Side-chain edits to a minibinder against a GrpB family protein

A tyrosine near the target's C-terminus is the most distinctive residue of this site, offering a binder both an aromatic face and a hydroxyl group. The target is a GrpB family protein from Bacilli, and the binder is a helical miniprotein of 75 residues. All structures and binding changes here are computed by a model rather than measured.

Target sequence: MQTDNIVVVDYDENWPKEFQRIEAAILNTITLDVLRVEHVGSTSVRGLCAKPIIDIDIVIEDYSSFEAVKTGLLSLGYEHEGDLGISEREAFSYDTSQKKSFMEHHIYVCPKNSAELHRHLTFRNHLRNNPSDCQKYGTIKLAAAKEFQTDIEGYLNMKGEVITEIYQRCGLIK

Starting binder: EPVRPGLTEADVRAALASLSQRDPEIGRAIDDAYKDDRGDLDKARRGLQRTLARYPGRMTELEADAFELYISWFD

The predicted pose of the binder on its target:
């Protein structure tokens, strides 16, 4: 079954609470080898519209900790997707069709010095601290979702200029 | 910490278009990732990520950087 429409919804005050529930389950099962758990992506920015999917980075010291964390995540019902071409970022998916304990979410396991972790945190922190950019990003996201309800290329292209400008302002590109 | 080159939105789109024209196999993989998966952003993002991972020896450094930045537009 194909998903028919791109979904962007207004900020939901329950997203931080859902993140905390997921974080607690992760840390209750994986008691060692996790340095911290970070709420990232648009749902981590208060007031920002988003796809209703929680994005989570699990921070580890380095890959020597990875197998223990992977084993714990597999035991919780996650599926390991690999790094998907992005160095030092291991993707895990949560299948809500089989487990209904939590809202849909993505997990990325990243060593503490991962460039991808840095990207996630820099973007999040910038949006949290720069309401003008947060508003600009939310506005273009809603407009793109409305105009390009099933056209992924159109949706991305409409957002691209705004995301690129924000990346420049926060130092993620020159 | 890697610093990405200063690519504009237009630079990113031009690089992906040039790559797709020069390498039809990569062009088809990009098309398959988002034109065949109408509305499913997560599946499309994963398809583009796999394309980036599968063909790094067939992309210039600029093209790979542009591709990575393009994937960030899913944010």
């Amino acid at each position: 079954m194909q998903t028919d429409n791109i979904v962007v919804v207004d900020y939901d005050e329950n997203w931080p609470k859902e993140f905390q529930r997921i974080e607690a389950a992760i840390l209750n099962t994986i008691t060692l080898d996790v340095l911290r758990v970070e709420h990232v992506g648009s749902t981590s920015v208060r007031g920002l519209c988003a796809k209703p999917i929680i994005d989570i980075d699990i921070v580890i010291e380095d890959y020597s900790s990875f197998e223990a964390v992977k084993t714990g995540l597999l035991s919780l019902g996650y599926e390991h997707e690999g790094d998907l071409g992005i160095s030092e970022r291991e993707a895990f998916s949560y299948d809500t069709s089989q487990k209904k304990s939590f809202m849909e979410h993505h997990i990325y396991v990243c060593p503490k010095n991962s460039a991808e972790l840095h990207r996630h945190l820099t973007f999040r922190n910038h949006l949290r601290n720069n309401p003008s950019d947060c508003q600009k990003y939310g506005t273009i996201k809603l407009a793109a979702a409305k105009e390009f309800q099933t056209d992924i290329e159109g949706y991305l292209n409409m957002k691209g200029e705004v995301i690129t400008e924000i990346y420049q302002r926060c130092g993620l590109i020159k | 910490e890697p610093v990405r080159p200063g690519l504009t939105e237009a630079d990113v789109r031009a690089a992906l278009a040039s790559l797709s024209q020069r390498d039809p196999e990569i062009g088809r993989a990009i098309d398959d990732a988002y034109k065949d998966d109408r509305g499913d952003l997560d599946k499309a993002r994963r398809g583009l990520q796999r394309t980036l991972a599968r063909y790094p020896g067939r992309m210039t450094e600029l093209e790979a950087d542009a591709f990575e930045l393009y994937i960030s537009w899913f944010d």

That tyrosine, Tyr167, meets Leu69, Ser72 and Asp75 of the starting binder. Nearby, binder Trp73 and Phe74 rest on target Leu156, while binder helix 3 runs past target Lys51, Glu81, Leu84 and His106. Each candidate is made from, and compared with, the current lead, which is initially the starting binder. Edited residues always belong to the binder.

1. With Leu41→Tyr and Asp42→Tyr, predicted binding weakens. Both positions lie in helix 3. Tyr41 gains a hydrogen bond to target Lys159 but loses leucine's contact with Ile6. Tyr42 lies against target Lys51, Ile53 and His106, without aspartate's hydrogen bond to the histidine. Adjacent aromatic rings may fit poorly here, though neither edit can be blamed alone. The starting binder remains the current lead.

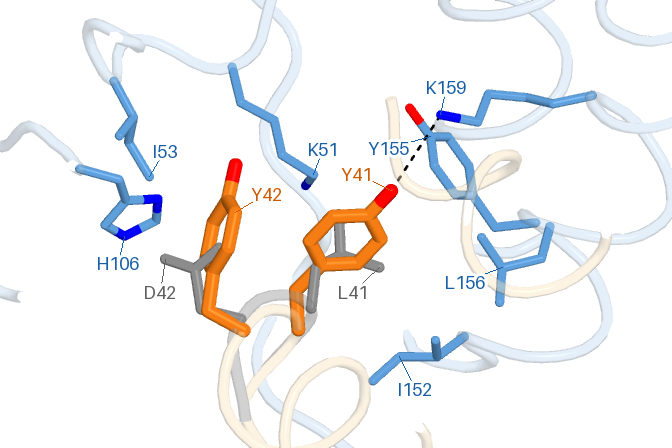
Leu41→Tyr and Asp42→Tyr, with old side chains in gray, new ones in orange, and target residues including Lys51, His106 and Lys159 in blue. The close-ups each come from a single predicted structure, whose polar contacts are dashed; the description keeps to bonds found in a majority of the models.

2. The binder is altered by Ser72→Val, and its modelled grip loosens greatly. Either side chain touches target Tyr167 from helix 4, but with valine the binder shifts: its Arg13 leaves target Asn157, and its Leu41 leaves target Ile6 and Lys51. Valine branches right beside the backbone, a shape that may be awkward at this point in the helix. Ser72 stays.

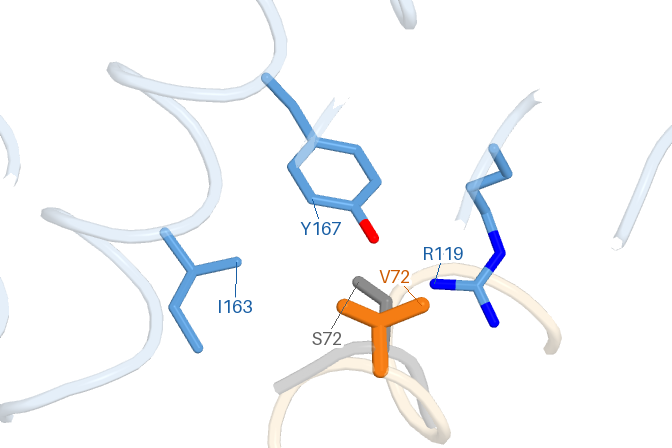
Ser72→Val beside target Arg119, Ile163 and Tyr167.

3. For the candidate with Val3→Lys and Ala53→Gln, predicted affinity decreases sharply. In the N-terminal loop, position 3 trades target Lys174 for Gly171. In helix 3, Gln53 presses on target Gly85, which alanine only grazes. Binder Arg13 and Leu41 lose the same contacts as in the previous candidate. Either longer side chain could be unsettling the interface, and both edits are discarded.

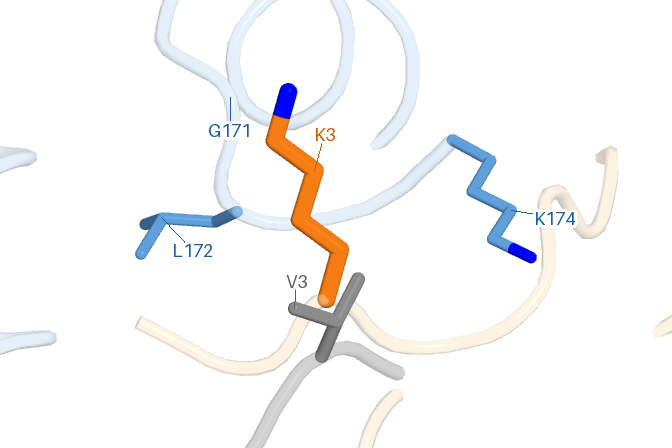
Val3→Lys with target Gly171, Leu172 and Lys174.

4. The Leu69→Phe candidate shows no predicted gain and no loss. From helix 4, the ring keeps leucine's contact with target Tyr167 and also reaches Thr164 and Ile173. Meanwhile, binder Ser72 parts from target Tyr167, and binder Trp73 from target Asn157. The added packing may simply offset what these neighbors give up, and the current lead keeps Leu69.

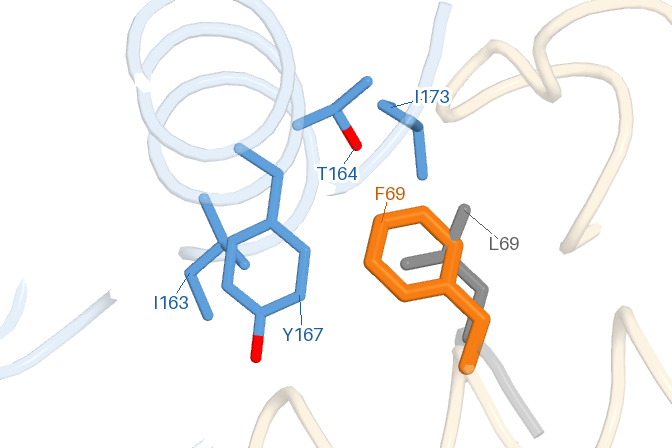
Leu69→Phe among target Ile163, Thr164, Tyr167 and Ile173.

5. In terms of predicted binding, Glu9→Pro is an improvement over the current lead. Near the start of helix 1, glutamate lies against target Gly160 and Glu161, whereas proline meets Glu161 and Thr164. Binder Arg13 exchanges its contact with target Asn157 for a salt bridge to Glu161. Proline is well tolerated in a helix's first turn, and its compact ring may seat this helix so that the bridge can form. The edit is carried forward.

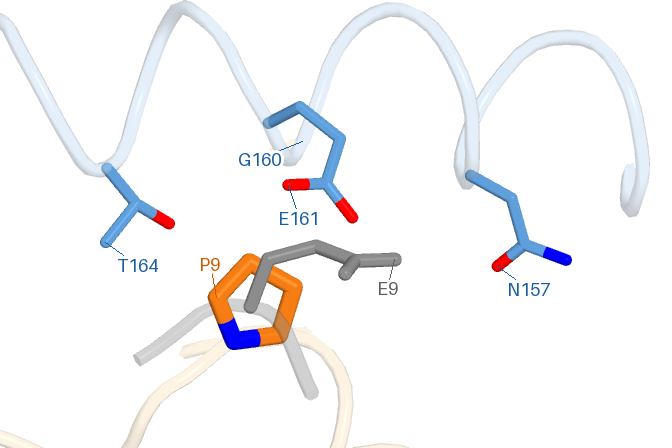
Glu9→Pro near target Gly160, Glu161 and Thr164.

6. Given Pro9→Lys, computed binding drops steeply. Lysine might seem a natural partner for target Glu161, yet it abandons Glu161 and Thr164 for Asn157. The binder moves, its Arg13 switches to target Glu153, and its Leu41 loses target Ile6 and Lys51. Since proline outperforms long side chains of either charge, shape probably matters more than charge here. Pro9 stays.

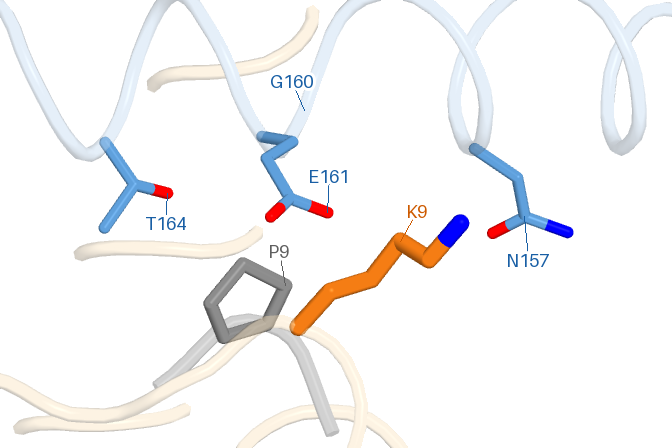
Pro9→Lys near target Asn157, Glu161 and Thr164.

7. With Leu52→Gln, predicted binding weakens greatly. This helix 3 leucine only brushes target Gly85, and glutamine makes no lasting contact, so local contacts do not explain the loss. Farther away, binder Arg13 loses its salt bridge to target Glu161, and binder Asp42 its hydrogen bond to target His106. Leucine may support the binder's own fold in a way a polar amide cannot. Leu52 is retained.

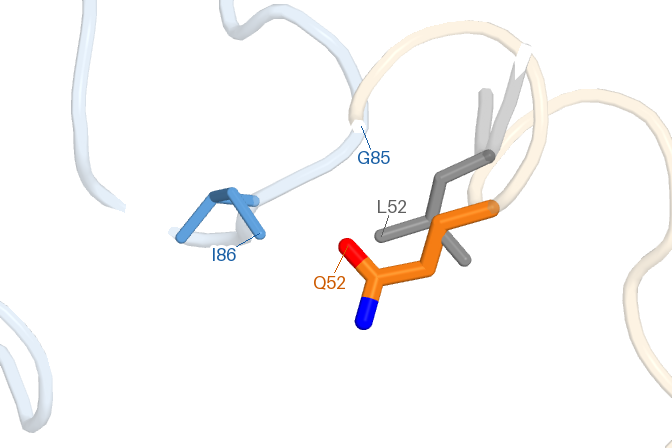
Leu52→Gln with target Gly85 and Ile86.

8. The binder is altered by Arg50→Phe, Ser72→Trp and Trp73→Gln, and its predicted grip stays about as it was. Position 50, in helix 3, contributes little contact in either form. Trp72 spreads over target Arg119, Tyr167, Leu172 and Ile173. Gln73 keeps the backbone hydrogen bond to target Lys159 but gives up Leu156, Asn157 and Gly160. One tryptophan may compensate for removing the other, and position 72 evidently has room for bulk in this setting. None of the edits is kept.

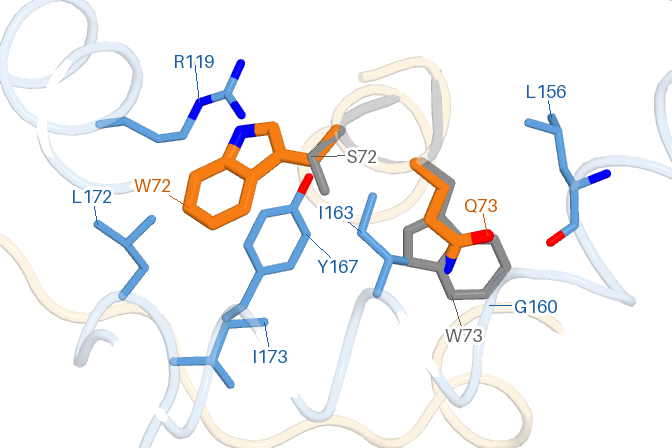
Ser72→Trp and Trp73→Gln with target Arg119, Leu156, Ile163 and Tyr167.

9. For the candidate with Asp42→Tyr, Glu68→Gln and Tyr70→Asn, computed affinity is roughly maintained. Tyr42 removes a negative charge near target Glu104 and hydrogen bonds to Glu81 in place of His106. Gln68 only skims target Gly85, and Asn70 loses tyrosine's contact with target Leu156. Tolerance of Tyr42 here casts suspicion on Tyr41 in the first candidate, although the accompanying edits could mask a cost. The current lead is unchanged.

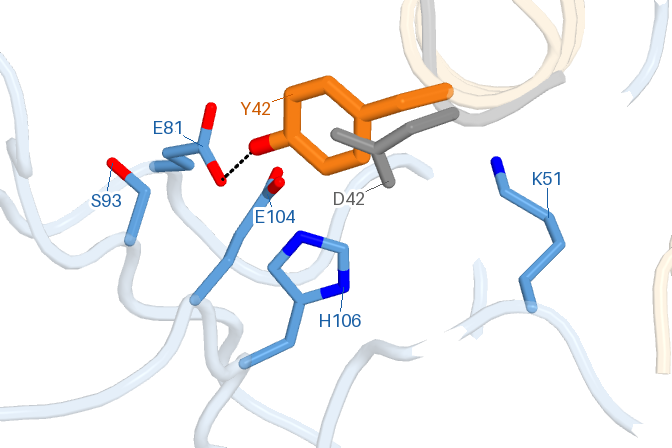
Asp42→Tyr among target Glu81, Glu104 and His106.

10. The Gln49→Val candidate is one to drop, as it is predicted to bind less well. Glutamine reaches from helix 3 to target Leu84, while valine covers Leu84, Gly85 and Ile86. Binder Trp73 also gains a hydrogen bond to target Thr164. These contacts do not account for the result, though valine's weak preference for helices might contribute.

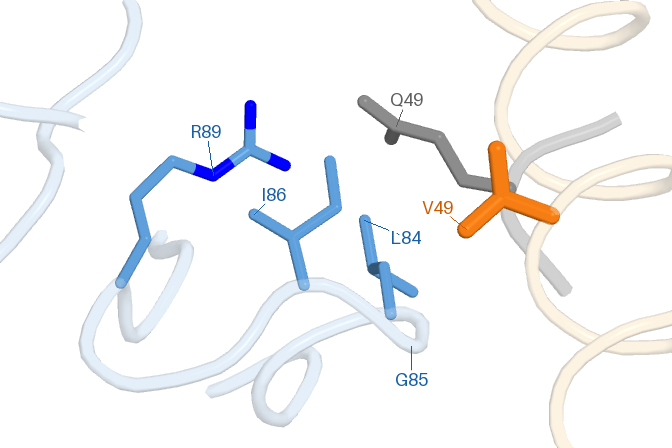
Gln49→Val beside target Leu84, Gly85 and Ile86.

11. In terms of modelled binding, the combination of Glu1→Asp, Leu7→Pro and Arg46→Ala is a step backward. The loop positions, 1 and 7, have little or no hold on the target before or after. In helix 3, Arg46 makes a salt bridge to target Glu81 and a hydrogen bond to His106, whereas alanine merely rests on Leu84, and the binder shifts. Losing those polar links is a plausible cause, but proline could also reshape the loop. The edits are set aside.

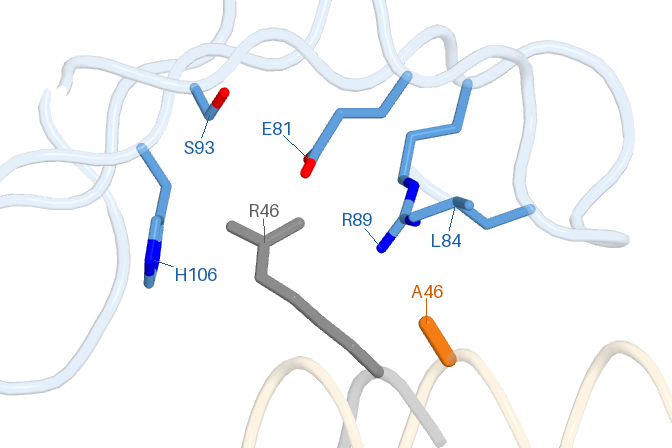
Arg46→Ala with target Glu81, Leu84 and His106.

12. Given Tyr34→Arg and Arg46→Gly, expected binding drops. In helix 2, Arg34 forms a salt bridge with target Glu153 but loses tyrosine's contact with Ile152. Gly46 has no side chain to reach target Glu81 or His106. The binder moves, pulling its Leu41 off target Ile6 and Lys51. Both candidates lacking Arg46 fare worse, which suggests that it matters, although neither isolates it. The current lead stands.

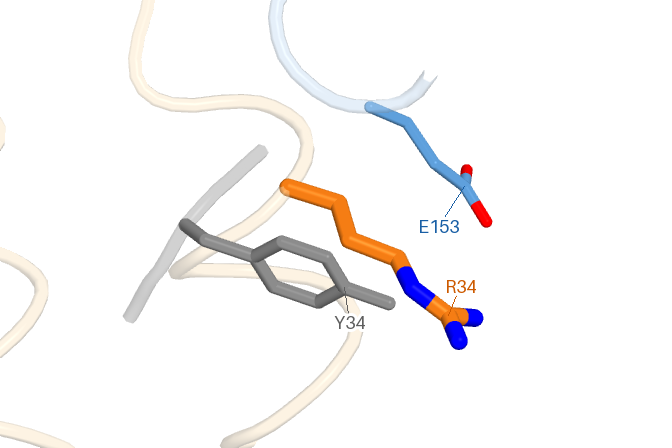
Tyr34→Arg beside target Glu153, with the old binder laid onto the new pose.

13. With Arg4→Phe and Pro56→Arg, predicted binding improves. In the current lead's N-terminal loop, Arg4 hardly reaches target Ile173 and Lys174. Phe4 settles against target Arg119, Tyr167 and Ile173, and its backbone hydrogen bonds to the backbones of Leu172 and Lys174. In helix 3, Arg56 hydrogen bonds to the backbone of target Gly85, where proline has no stable contact. An uncharged ring probably suits the first patch, and a long hydrogen-bond donor the second. Their shares cannot be separated, and both are carried forward.

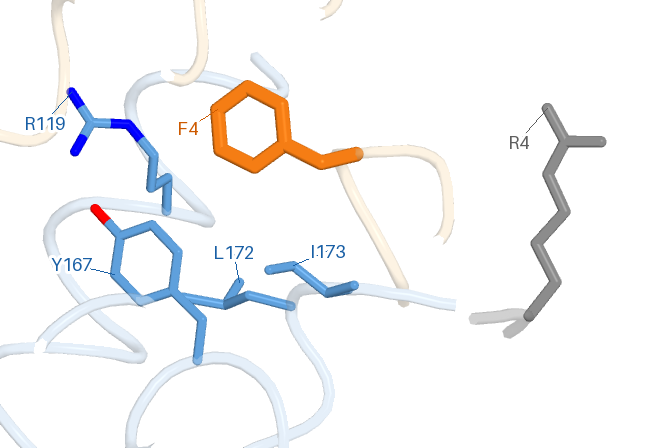
Arg4→Phe with target Arg119, Tyr167, Leu172 and Ile173, the old binder overlaid on the new pose.

14. The binder is altered by Asp37→Asn, Arg45→Glu and Tyr70→Val, and its computed grip tightens. In helix 3, Arg45 hydrogen bonds to target His106 and Tyr108 but sits near the target's positively charged Arg89. Glu45 instead forms a salt bridge with target Lys51. Position 37, in helix 2, stays at the fringe of the interface, and Val70, in helix 4, largely withdraws from target Leu156. Better charge matching is an attractive explanation, though it is not tested alone. All three edits enter the current lead.

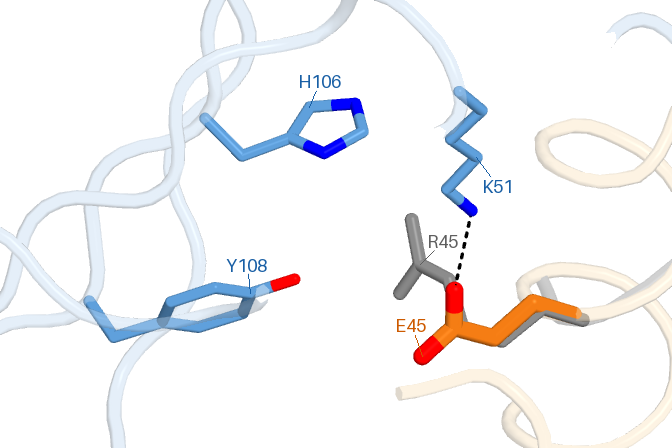
Arg45→Glu among target Lys51, His106 and Tyr108.

15. The Leu41→Asn candidate's predicted affinity decreases. Asparagine keeps target Ile6 and Tyr155 but loses leucine's contacts with Lys51 and Ile152. Together with the earlier tyrosine candidate, this suggests that a medium-sized nonpolar side chain best fills the space. Leu41 stays.

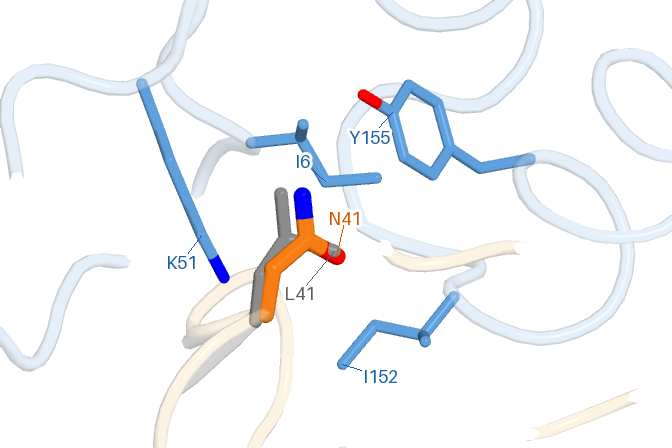
Leu41→Asn with target Ile6, Lys51, Ile152 and Tyr155.

The best design overall is candidate 14, which carries Arg4→Phe, Glu9→Pro, Asp37→Asn, Arg45→Glu, Pro56→Arg and Tyr70→Val. It is predicted to bind far better than the starting binder, and its interface is modelled with confidence.

Final binder: EPVFPGLTPADVRAALASLSQRDPEIGRAIDDAYKDNRGDLDKAERGLQRTLARYRGRMTELEADAFELVISWFD

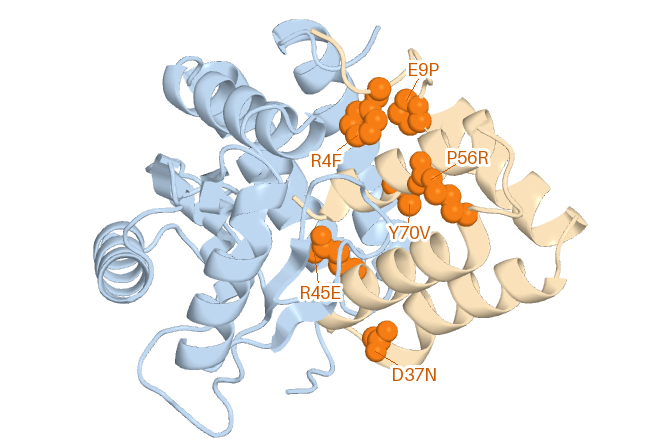
The final complex, with the target in pale blue, the binder in pale orange, and side chains that differ from the start as orange spheres.

The predictions favor a binder that covers the target's nonpolar patches with well-fitted side chains. In the best design, aromatic Phe4 lies beside target Tyr167 and Ile173, compact Pro9 against target Glu161 and Thr164, and aliphatic Leu41 between target Ile6 and Ile152. The rings of binder Tyr34, Trp73 and Phe74 gather around target Leu156, although Trp73 can be replaced in a combination that puts tryptophan next door.

At polar positions, they favor complementary partners: binder Arg13 with target Glu161, binder Glu45 with target Lys51, binder Arg46 with target Glu81, and binder Asp75 with target Arg119. Binder Arg56 supplies a donor to the backbone of target Gly85. Single edits directly support the binder's Pro9, Leu41, Gln49, Leu52 and Ser72, while the other preferences rest on grouped edits or modelled contacts.

The predictions argue against lysine at binder position 9, a polar amide at 41 or 52, and valine at 49 or 72, and more tentatively against removing Arg46 or combining Lys3 with Gln53. Several of the weaker candidates lose contacts far from the edit, so a favorable side chain appears to be one that fits locally while leaving the rest of the binder seated.